The target is a baseplate assembly protein from Campylobacterales.

Target sequence: MMKSIYLNSSSNTKFFSASEQESFNRILSTNLGSRVVRPYFGSELYTLIDGNMDDEWRLKFKKFTLEAFYDENHIPWDKRLNPSGVNITKLNATKNEVYTSIDFDKYSVETLMGGF

Starting binder sequence: PTIEERIKELAKIIRSIEDEALKNEKYFDELQKERAKVDPGELESDEEKLAYLEKLAAIFEAIRKKYNQ

Predicted starting complex, target first:
């Protein structure tokens, strides 16, 4: 059985336009190295699949989530999406799901990520 | 060094500090909190990108010194 990371943040349009939501979802759901033209685009979150959700795992999750929004020089891929923080608000080890709050300048967006 | 070379140099420093923070959640959280205080601006020109990275690297270096003492 092949497992992949899934993302559920589609319903909060209070702060995101449709194109911003699409960009946000693409950034977090694209595996790093999977694009031929942009090998640094995407996240390393897939490397956390089947890992133990201990303190080290949680720090890597936060780091990989944040880094996905930046290129190899720490410049945002999408200037509209320049997060300043990533926080785990709830971790469900039984379902292998993480509830995440991603901070932007004037608001925070909550996202469920699973499939770990 | 060119502006582009300085950008790459600063990015390596920032990445190194983030990798060190994987050892300690308090360290990582402090980096995030202080990063939140840096206004990235428009980031349209290389000069603007360099200015942003210089601010971020200086903050991260100060935090690294705190945790390496």
């Amino acid at each position: 059985m092949m497992k992949s990371i899934y993302l559920n943040s589609s319903s909060n349009t209070k702060f995101f336009s449709a194109s911003e939501q699409e960009s946000f979802n693409r950034i977090l759901s694209t595996n790093l190295g999977s694009r031929v033209v942009r090998p640094y685009f995407g996240s390393e979150l897939y490397t956390l699949i089947d890992g133990n959700m201990d303190d080290e795992w949680r720090l890597k999750f936060k780091k990989f989530t944040l880094e996905a929004f930046y290129d190899e020089n720490h410049i945002p891929w999408d200037k509209r999406l320049n997060p300043s923080g990533v926080n785990i608000t709830k971790l469900n080890a039984t379902k292998n799901e993480v509830y995440t709050s991603i901070d932007f300048d004037k608001y925070s967006v909550e996202t469920l990520m699973g499939g770990f | 060094p060119t502006i582009e070379e300085r950008i790459k140099e600063l990015a390596k420093i920032i990445r190194s500090i983030e990798d060190e923070a994987l050892k300690n959640e308090k360290y990582f959280d402090e980096l995030q909190k202080e990063r939140a205080k840096v206004d990235p601006g428009e980031l349209e020109s290389d000069e603007e990108k360099l200015a942003y990275l210089e601010k971020l690297a200086a903050i991260f270096e100060a935090i690294r010194k705190k945790y390496n003492q």

All structures and binding changes described here are predictions from a computational model, not measurements.

In the starting binder, A11 on helix 1 rests against target N73, while E25 on helix 2 touches target L59 and forms a salt bridge with target K62. What does A11R/E25L do?

Predicted binding is greatly reduced, so the starting sequence remains the working design. The model cannot place the variant reliably. Arginine may crowd a site that fits alanine, or leucine may lack a useful polar group, but the paired substitutions cannot be judged separately.

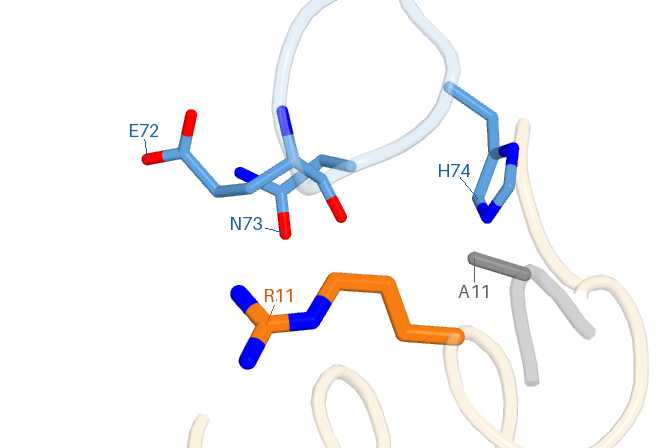
A11R beside target E72, N73 and H74, with the old side chain in gray, the new one in orange and target residues in blue. In every panel, a dashed line is a polar contact in that particular model; the text follows the consensus of the predictions, so the two can differ.

Binder R35, on helix 2, lies against target Y70. What if it and E25, the partner of target L59 and K62, both become aromatic in E25Y/R35W?

Predicted binding is essentially unchanged, and neither substitution is kept. Binder Y25 touches target D55 and L59 and hydrogen-bonds to R58, while binder W35 spreads across target L66, Y70, H74 and S84. Some polar contacts on helix 1 also rearrange. These gains may simply offset losses such as the salt bridge to target K62.

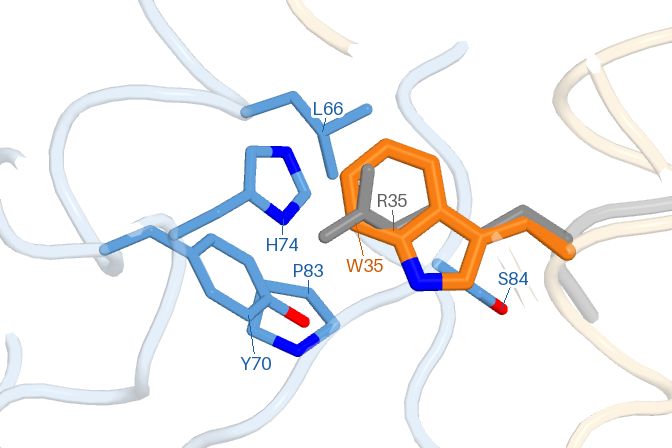
R35W with target L66, Y70, H74, P83 and S84.

On helix 3, binder K49 leans on target I75. How does E25V/K49V fare, shortening both this residue and the glutamate that meets target L59 and K62?

The predicted effect is negative, and the pair is dropped. No dependable arrangement of the complex emerges. Valine may be too short to reach the original partners at either position.

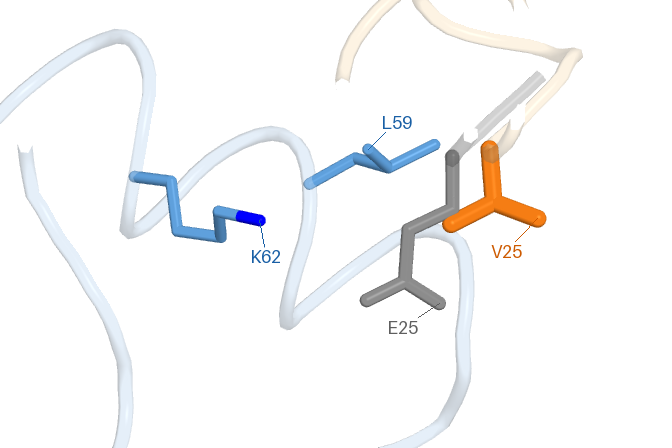
E25V with target L59 and K62.

Binder E42, in the loop between helices 2 and 3, only grazes target K79. Does removing its charge with E42Q matter?

The round leaves predicted binding about the same, and E42 stays. The glutamine variant makes a backbone hydrogen bond with target K79. With so little contact to begin with, the charge probably contributes little in this design.

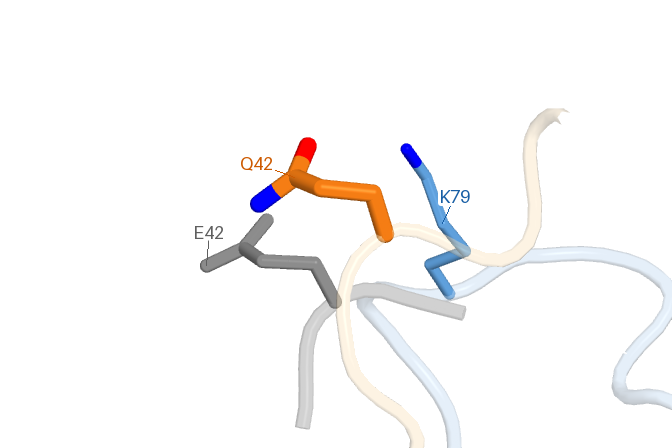
E42Q with target K79.

What follows from E42D/K49G, which shortens the acid near target K79 and removes the side chain lying on target I75?

Predicted binding is reduced, so the working design stands. Binder D42 gains a salt bridge to target K79, but binder E44 loses its own, and G49 scarcely reaches target I75. Other packing contacts shift too. Plausibly, one ion pair merely replaces another, while glycine gives up packing and helix stability.

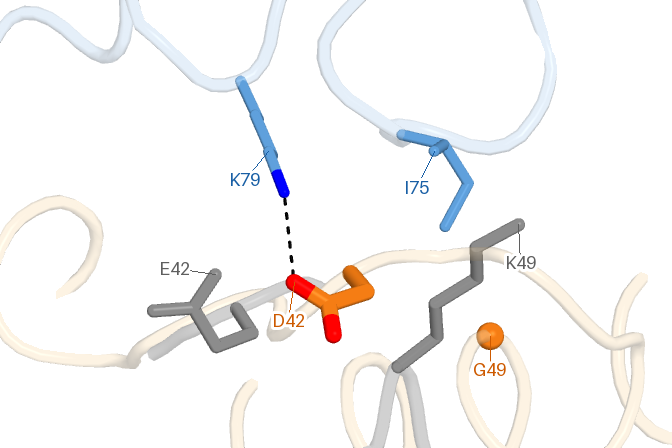
E42D/K49G with target I75 and K79.

Binder D19, on helix 1, pairs with target K63 and sits near the like-charged target E67. Binder F28, on helix 2, nestles among target L59, K62 and K63. What is the result of D19L/F28E?

This pair has a negative predicted effect and is discarded. The binder's placement is uncertain, so any reason is tentative. Lysines have long hydrocarbon stems that suit an aromatic ring, and glutamate may replace that packing poorly despite its complementary charge. Leucine also cannot keep the salt bridge made by D19.

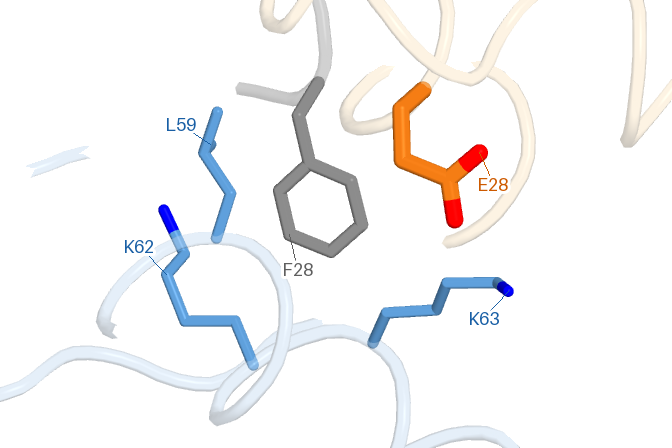
F28E with target L59, K62 and K63.

Binder A36, on helix 2, sits against S84 in a target strand. How does the interface respond to A36D?

Predicted binding is reduced, and the substitution is not retained. Aspartate still touches target S84 and even adds a hydrogen bond to it. That bond probably fails to repay the cost of fitting a larger, charged group into a close contact and stripping away its water.

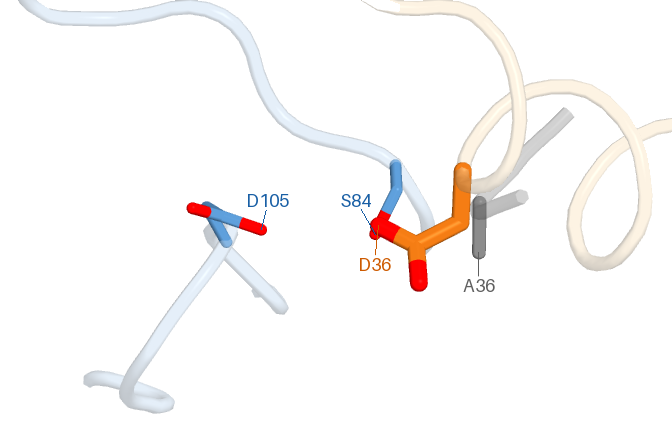
A36D with target S84 and D105.

Binder K33, also on helix 2, has no consistent partner on the target. What comes of reversing its charge with K33E?

The predicted effect is roughly neutral, and lysine stays. Glutamate finds no steady partner either, which suggests that the charge here has little bearing on the interface.

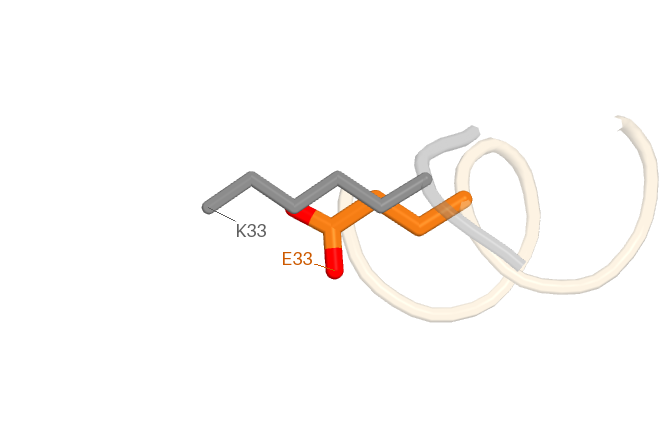
K33E, with no target residue near enough to draw.

Binder F28 contacts target L59, K62 and K63, and binder R35 contacts target Y70. What happens with F28K/R35L?

The predicted effect is strongly negative, and both substitutions are rejected. The model finds no convincing way to dock the variant. Replacing an aromatic ring with a positive charge beside target lysines is a likely cause, though leucine at position 35 may contribute.

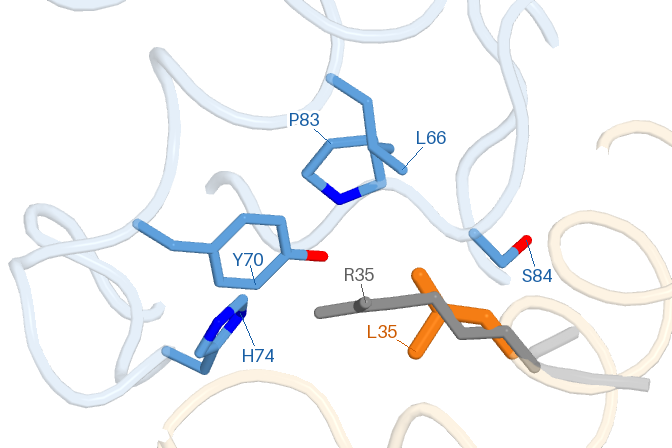
R35L with target L66, Y70, H74, P83 and S84, the variant superimposed on the earlier design's pose.

On helix 1, binder E9 makes no lasting contact with the target. Does E9K make a difference?

Predicted binding is effectively unchanged, so E9 remains. Lysine likewise stays out of contact. In the distant loop, binder E42 gains a backbone hydrogen bond with target K79 and binder L43 meets target I75, without evident benefit.

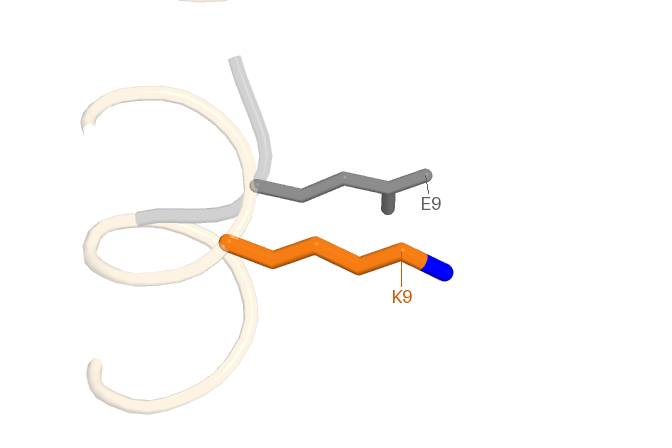
E9K, with no target residue within drawing range.

The methyl group of binder A36 adjoins target S84. What if A36G takes it away?

Predicted binding is greatly improved, and A36G enters the working design. Glycine only brushes target N82, P83, S84 and D105, but the backbone of binder K33 now hydrogen-bonds to that of target S84. Binder F28 also reaches target L66, and binder A11 gains a backbone hydrogen bond with target H74, although the salt bridges of binder D19 and E44 are lost. In this setting, removing the methyl probably lets helix 2 settle closer to the target strand.

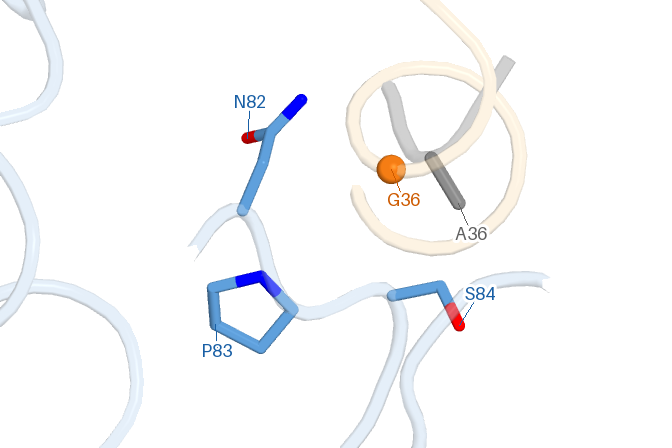
A36G with target N82, P83 and S84, the old binder superimposed on the new pose.

Binder E54, on helix 3, has no regular contact with the target. With G36 in place, what does E54Q do?

It leaves predicted binding practically unchanged and is not carried forward. Glutamine does not engage the target either, so this position appears to lie outside the interface.

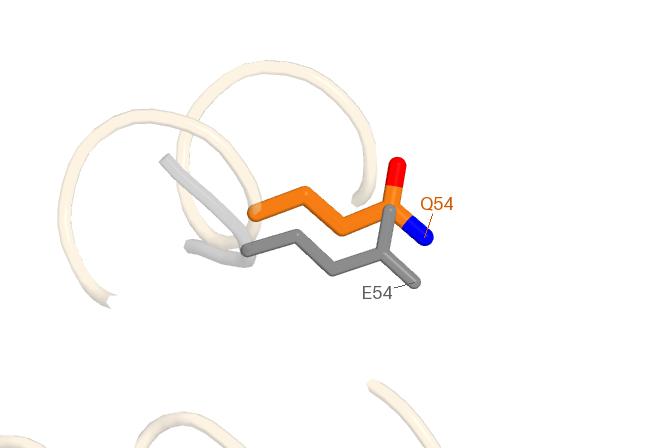
E54Q, with no target residue close enough to show.

Binder E18, on helix 1, lies near the like-charged target E67. Binder R35 now touches target Y70, hydrogen-bonds to H74 and has a backbone hydrogen bond with N82. How does E18D/R35E turn out?

Predicted binding is sharply reduced, and the working design is left as it is. There is no trustworthy pose to inspect. Aspartate retains the negative charge near target E67, while glutamate at position 35 cannot donate a side-chain hydrogen bond and may be costly to bury. Either could contribute.

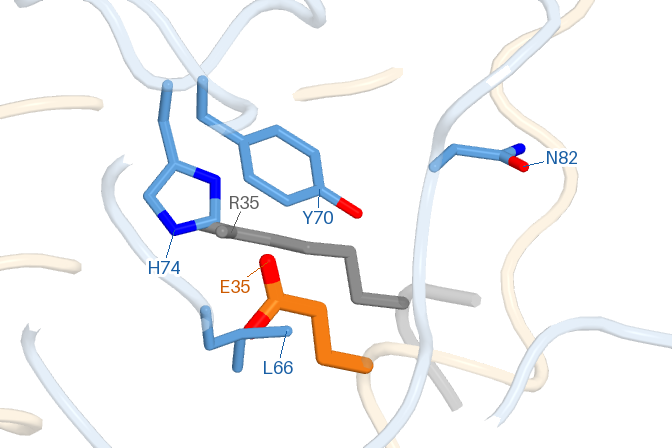
R35E with target L66, Y70, H74 and N82.

Binder Q32 touches target L66, one helical turn from binder R35 and its contacts with target Y70, H74 and N82. What is the effect of Q32N/R35I?

The pair has a large negative predicted effect and is set aside. The model cannot settle on a bound arrangement. Isoleucine has no side-chain group to hydrogen-bond with target H74, and the short, polar asparagine may be a poor partner for target L66.

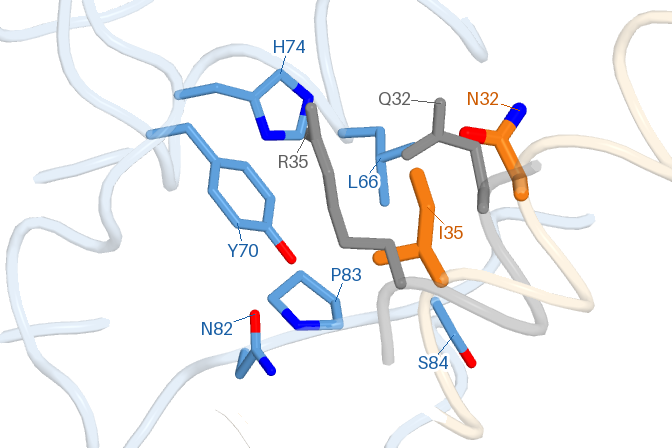
Q32N/R35I with target L66, Y70, H74, N82, P83 and S84.

In the binder's loop, P40 fits against target P76, K79 and N82. What does P40G bring?

Predicted binding is reduced, so proline is kept. Glycine makes no steady contact, binder R35 loses its backbone hydrogen bond with target N82, and binder L53 parts from target H74. The proline ring likely provides both a packing surface and stiffness that positions its neighbors.

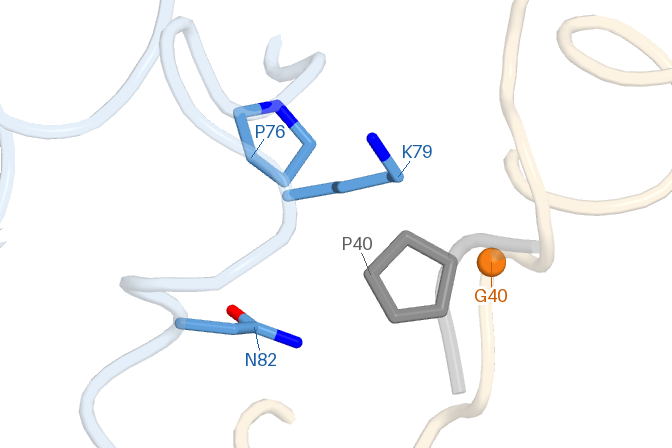
P40G with target P76, K79 and N82.

Binder Q32 still meets target L66, and binder R35 still engages target Y70, H74 and N82. How does Q32V/R35Q compare?

The predicted effect is positive, and both substitutions join G36 in the working design. Binder V32 fits against target L66, S84 and G85, while Q35 preserves the contacts arginine made. Binder D19 regains its salt bridge to target K63, though binder A11 and L43 each lose a contact. Valine seems to suit this partly nonpolar patch, and glutamine appears to supply hydrogen bonding without needing a charge. The round does not show which matters more.

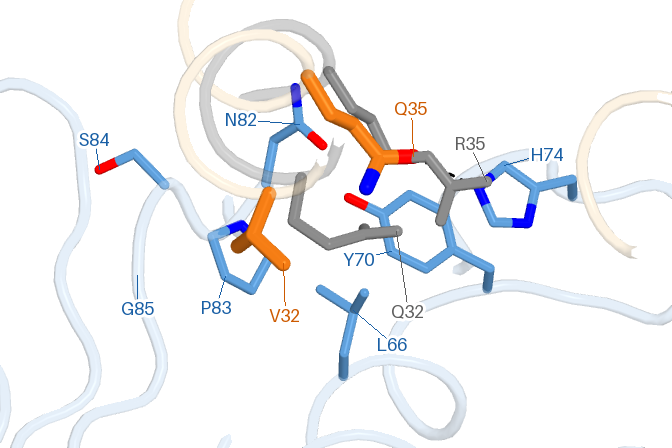
Q32V/R35Q with target L66, Y70, H74, N82, P83, S84 and G85.

Binder F28 now lies among target K62, K63 and L66, and binder E42 has a salt bridge with target K79. What results from F28R/E42W?

Predicted binding is much reduced, and neither substitution is adopted. The complex cannot be modelled with confidence. Tryptophan cannot keep the salt bridge, and arginine puts a positive charge beside target lysines. Every variant replacing F28 has lost ground, which points to the ring's importance, although each carried another substitution.

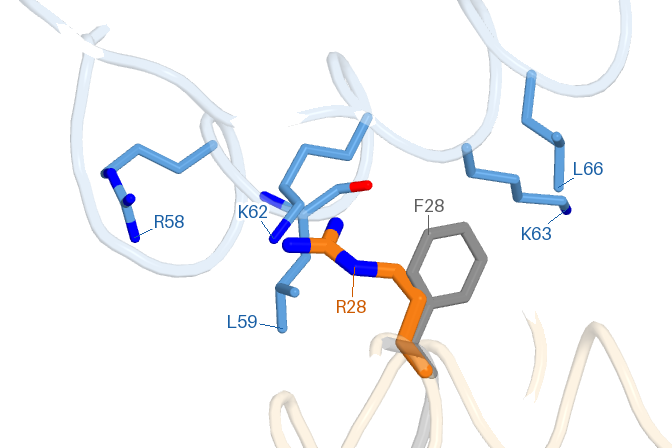
F28R with target R58, L59, K62, K63 and L66, the variant superimposed on the earlier design's pose.

Binder I7, on helix 1, contacts target N73, and binder G36 lightly touches target N82, P83 and S84. What happens when I7V/G36A trims the former and restores alanine at the latter?

Predicted binding is about unchanged, and the working design keeps I7 and G36. Valine still reaches target N73 and alanine again meets target S84, while binder Q35 and V38 lose their backbone hydrogen bonds with target N82. The contacts do not explain why undoing A36G costs so little. Perhaps V32 and Q35 accommodate the methyl, or I7V compensates.

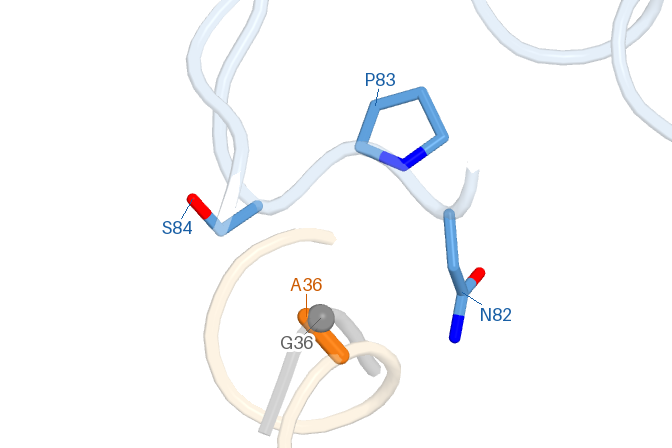
G36A with target N82, P83 and S84.

Binder A11 sits on target N73, and binder L53, on helix 3, lies against target H74 and I75. What does charging both positions with A11D/L53R do?

The predicted effect is strongly negative, and the pair is rejected. Binder D11 hardly touches target N73 and H74, while binder R53 contacts target N73 instead of H74 and I75. Binder I7 and R15 also lose their packing against target N73 and E67, respectively. This target loop seems to prefer nonpolar neighbors, though the loss cannot be assigned to one substitution.

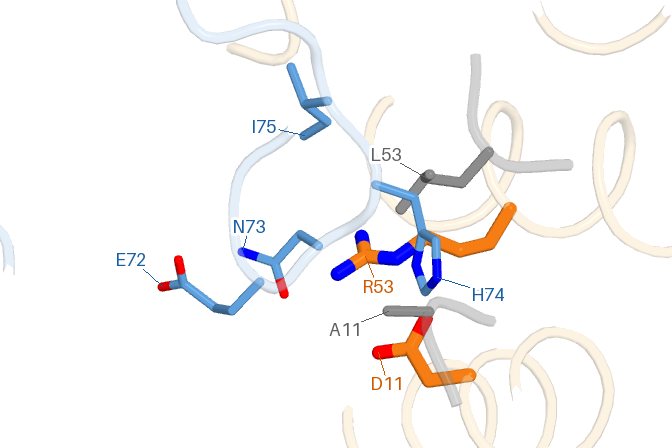
A11D/L53R with target E72, N73, H74 and I75.

The best design overall carries Q32V/Q35 in place of the original pair along with A36G, in full Q32V/R35Q/A36G, and its predicted binding is greatly improved over the start: PTIEERIKELAKIIRSIEDEALKNEKYFDELVKEQGKVDPGELESDEEKLAYLEKLAAIFEAIRKKYNQ

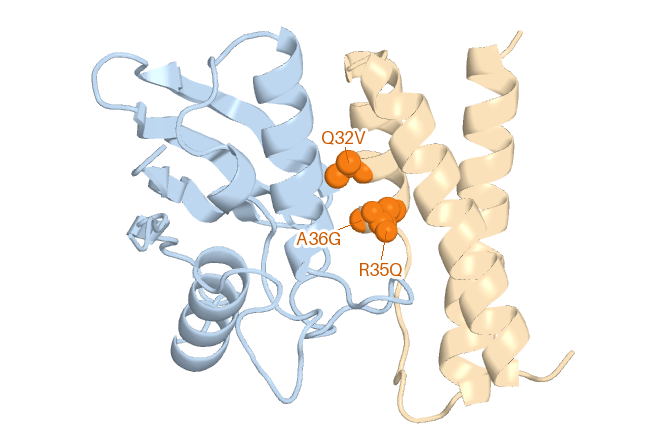
The whole final complex, with the target in pale blue, the binder in pale orange and the Q32V/R35Q/A36G positions as orange spheres.

The predictions favor a binder whose helix 2 fits closely between the target's helix and the strand around S84. That means an aromatic ring at binder position 28 against target K62, K63 and L66, and a compact nonpolar residue at 32 against target L66, S84 and G85. Position 35 suits a side chain such as glutamine that can lie on target Y70 and hydrogen-bond to H74, although tryptophan is tolerated alongside E25Y. Position 36 is best kept tiny, with glycine strongly preferred in the starting design and alanine tolerated in a later combination.

Around this core, the predictions favor keeping binder P40 in the loop, and binder I7, A11, L53 and the long side chain of K49 against the target loop from N73 to I75. Binder acids D19, E25, D29 and E42 complement target K62, K63 and K79, but an added salt bridge or hydrogen bond does not guarantee better predicted binding.

The clearest things to avoid are aspartate at binder position 36 and glycine at 40. Paired substitutions also argue, less directly, against charges at 11, 28 or 53, aliphatic residues at 25 or 35, an acid at 35, and a shortened side chain at 49.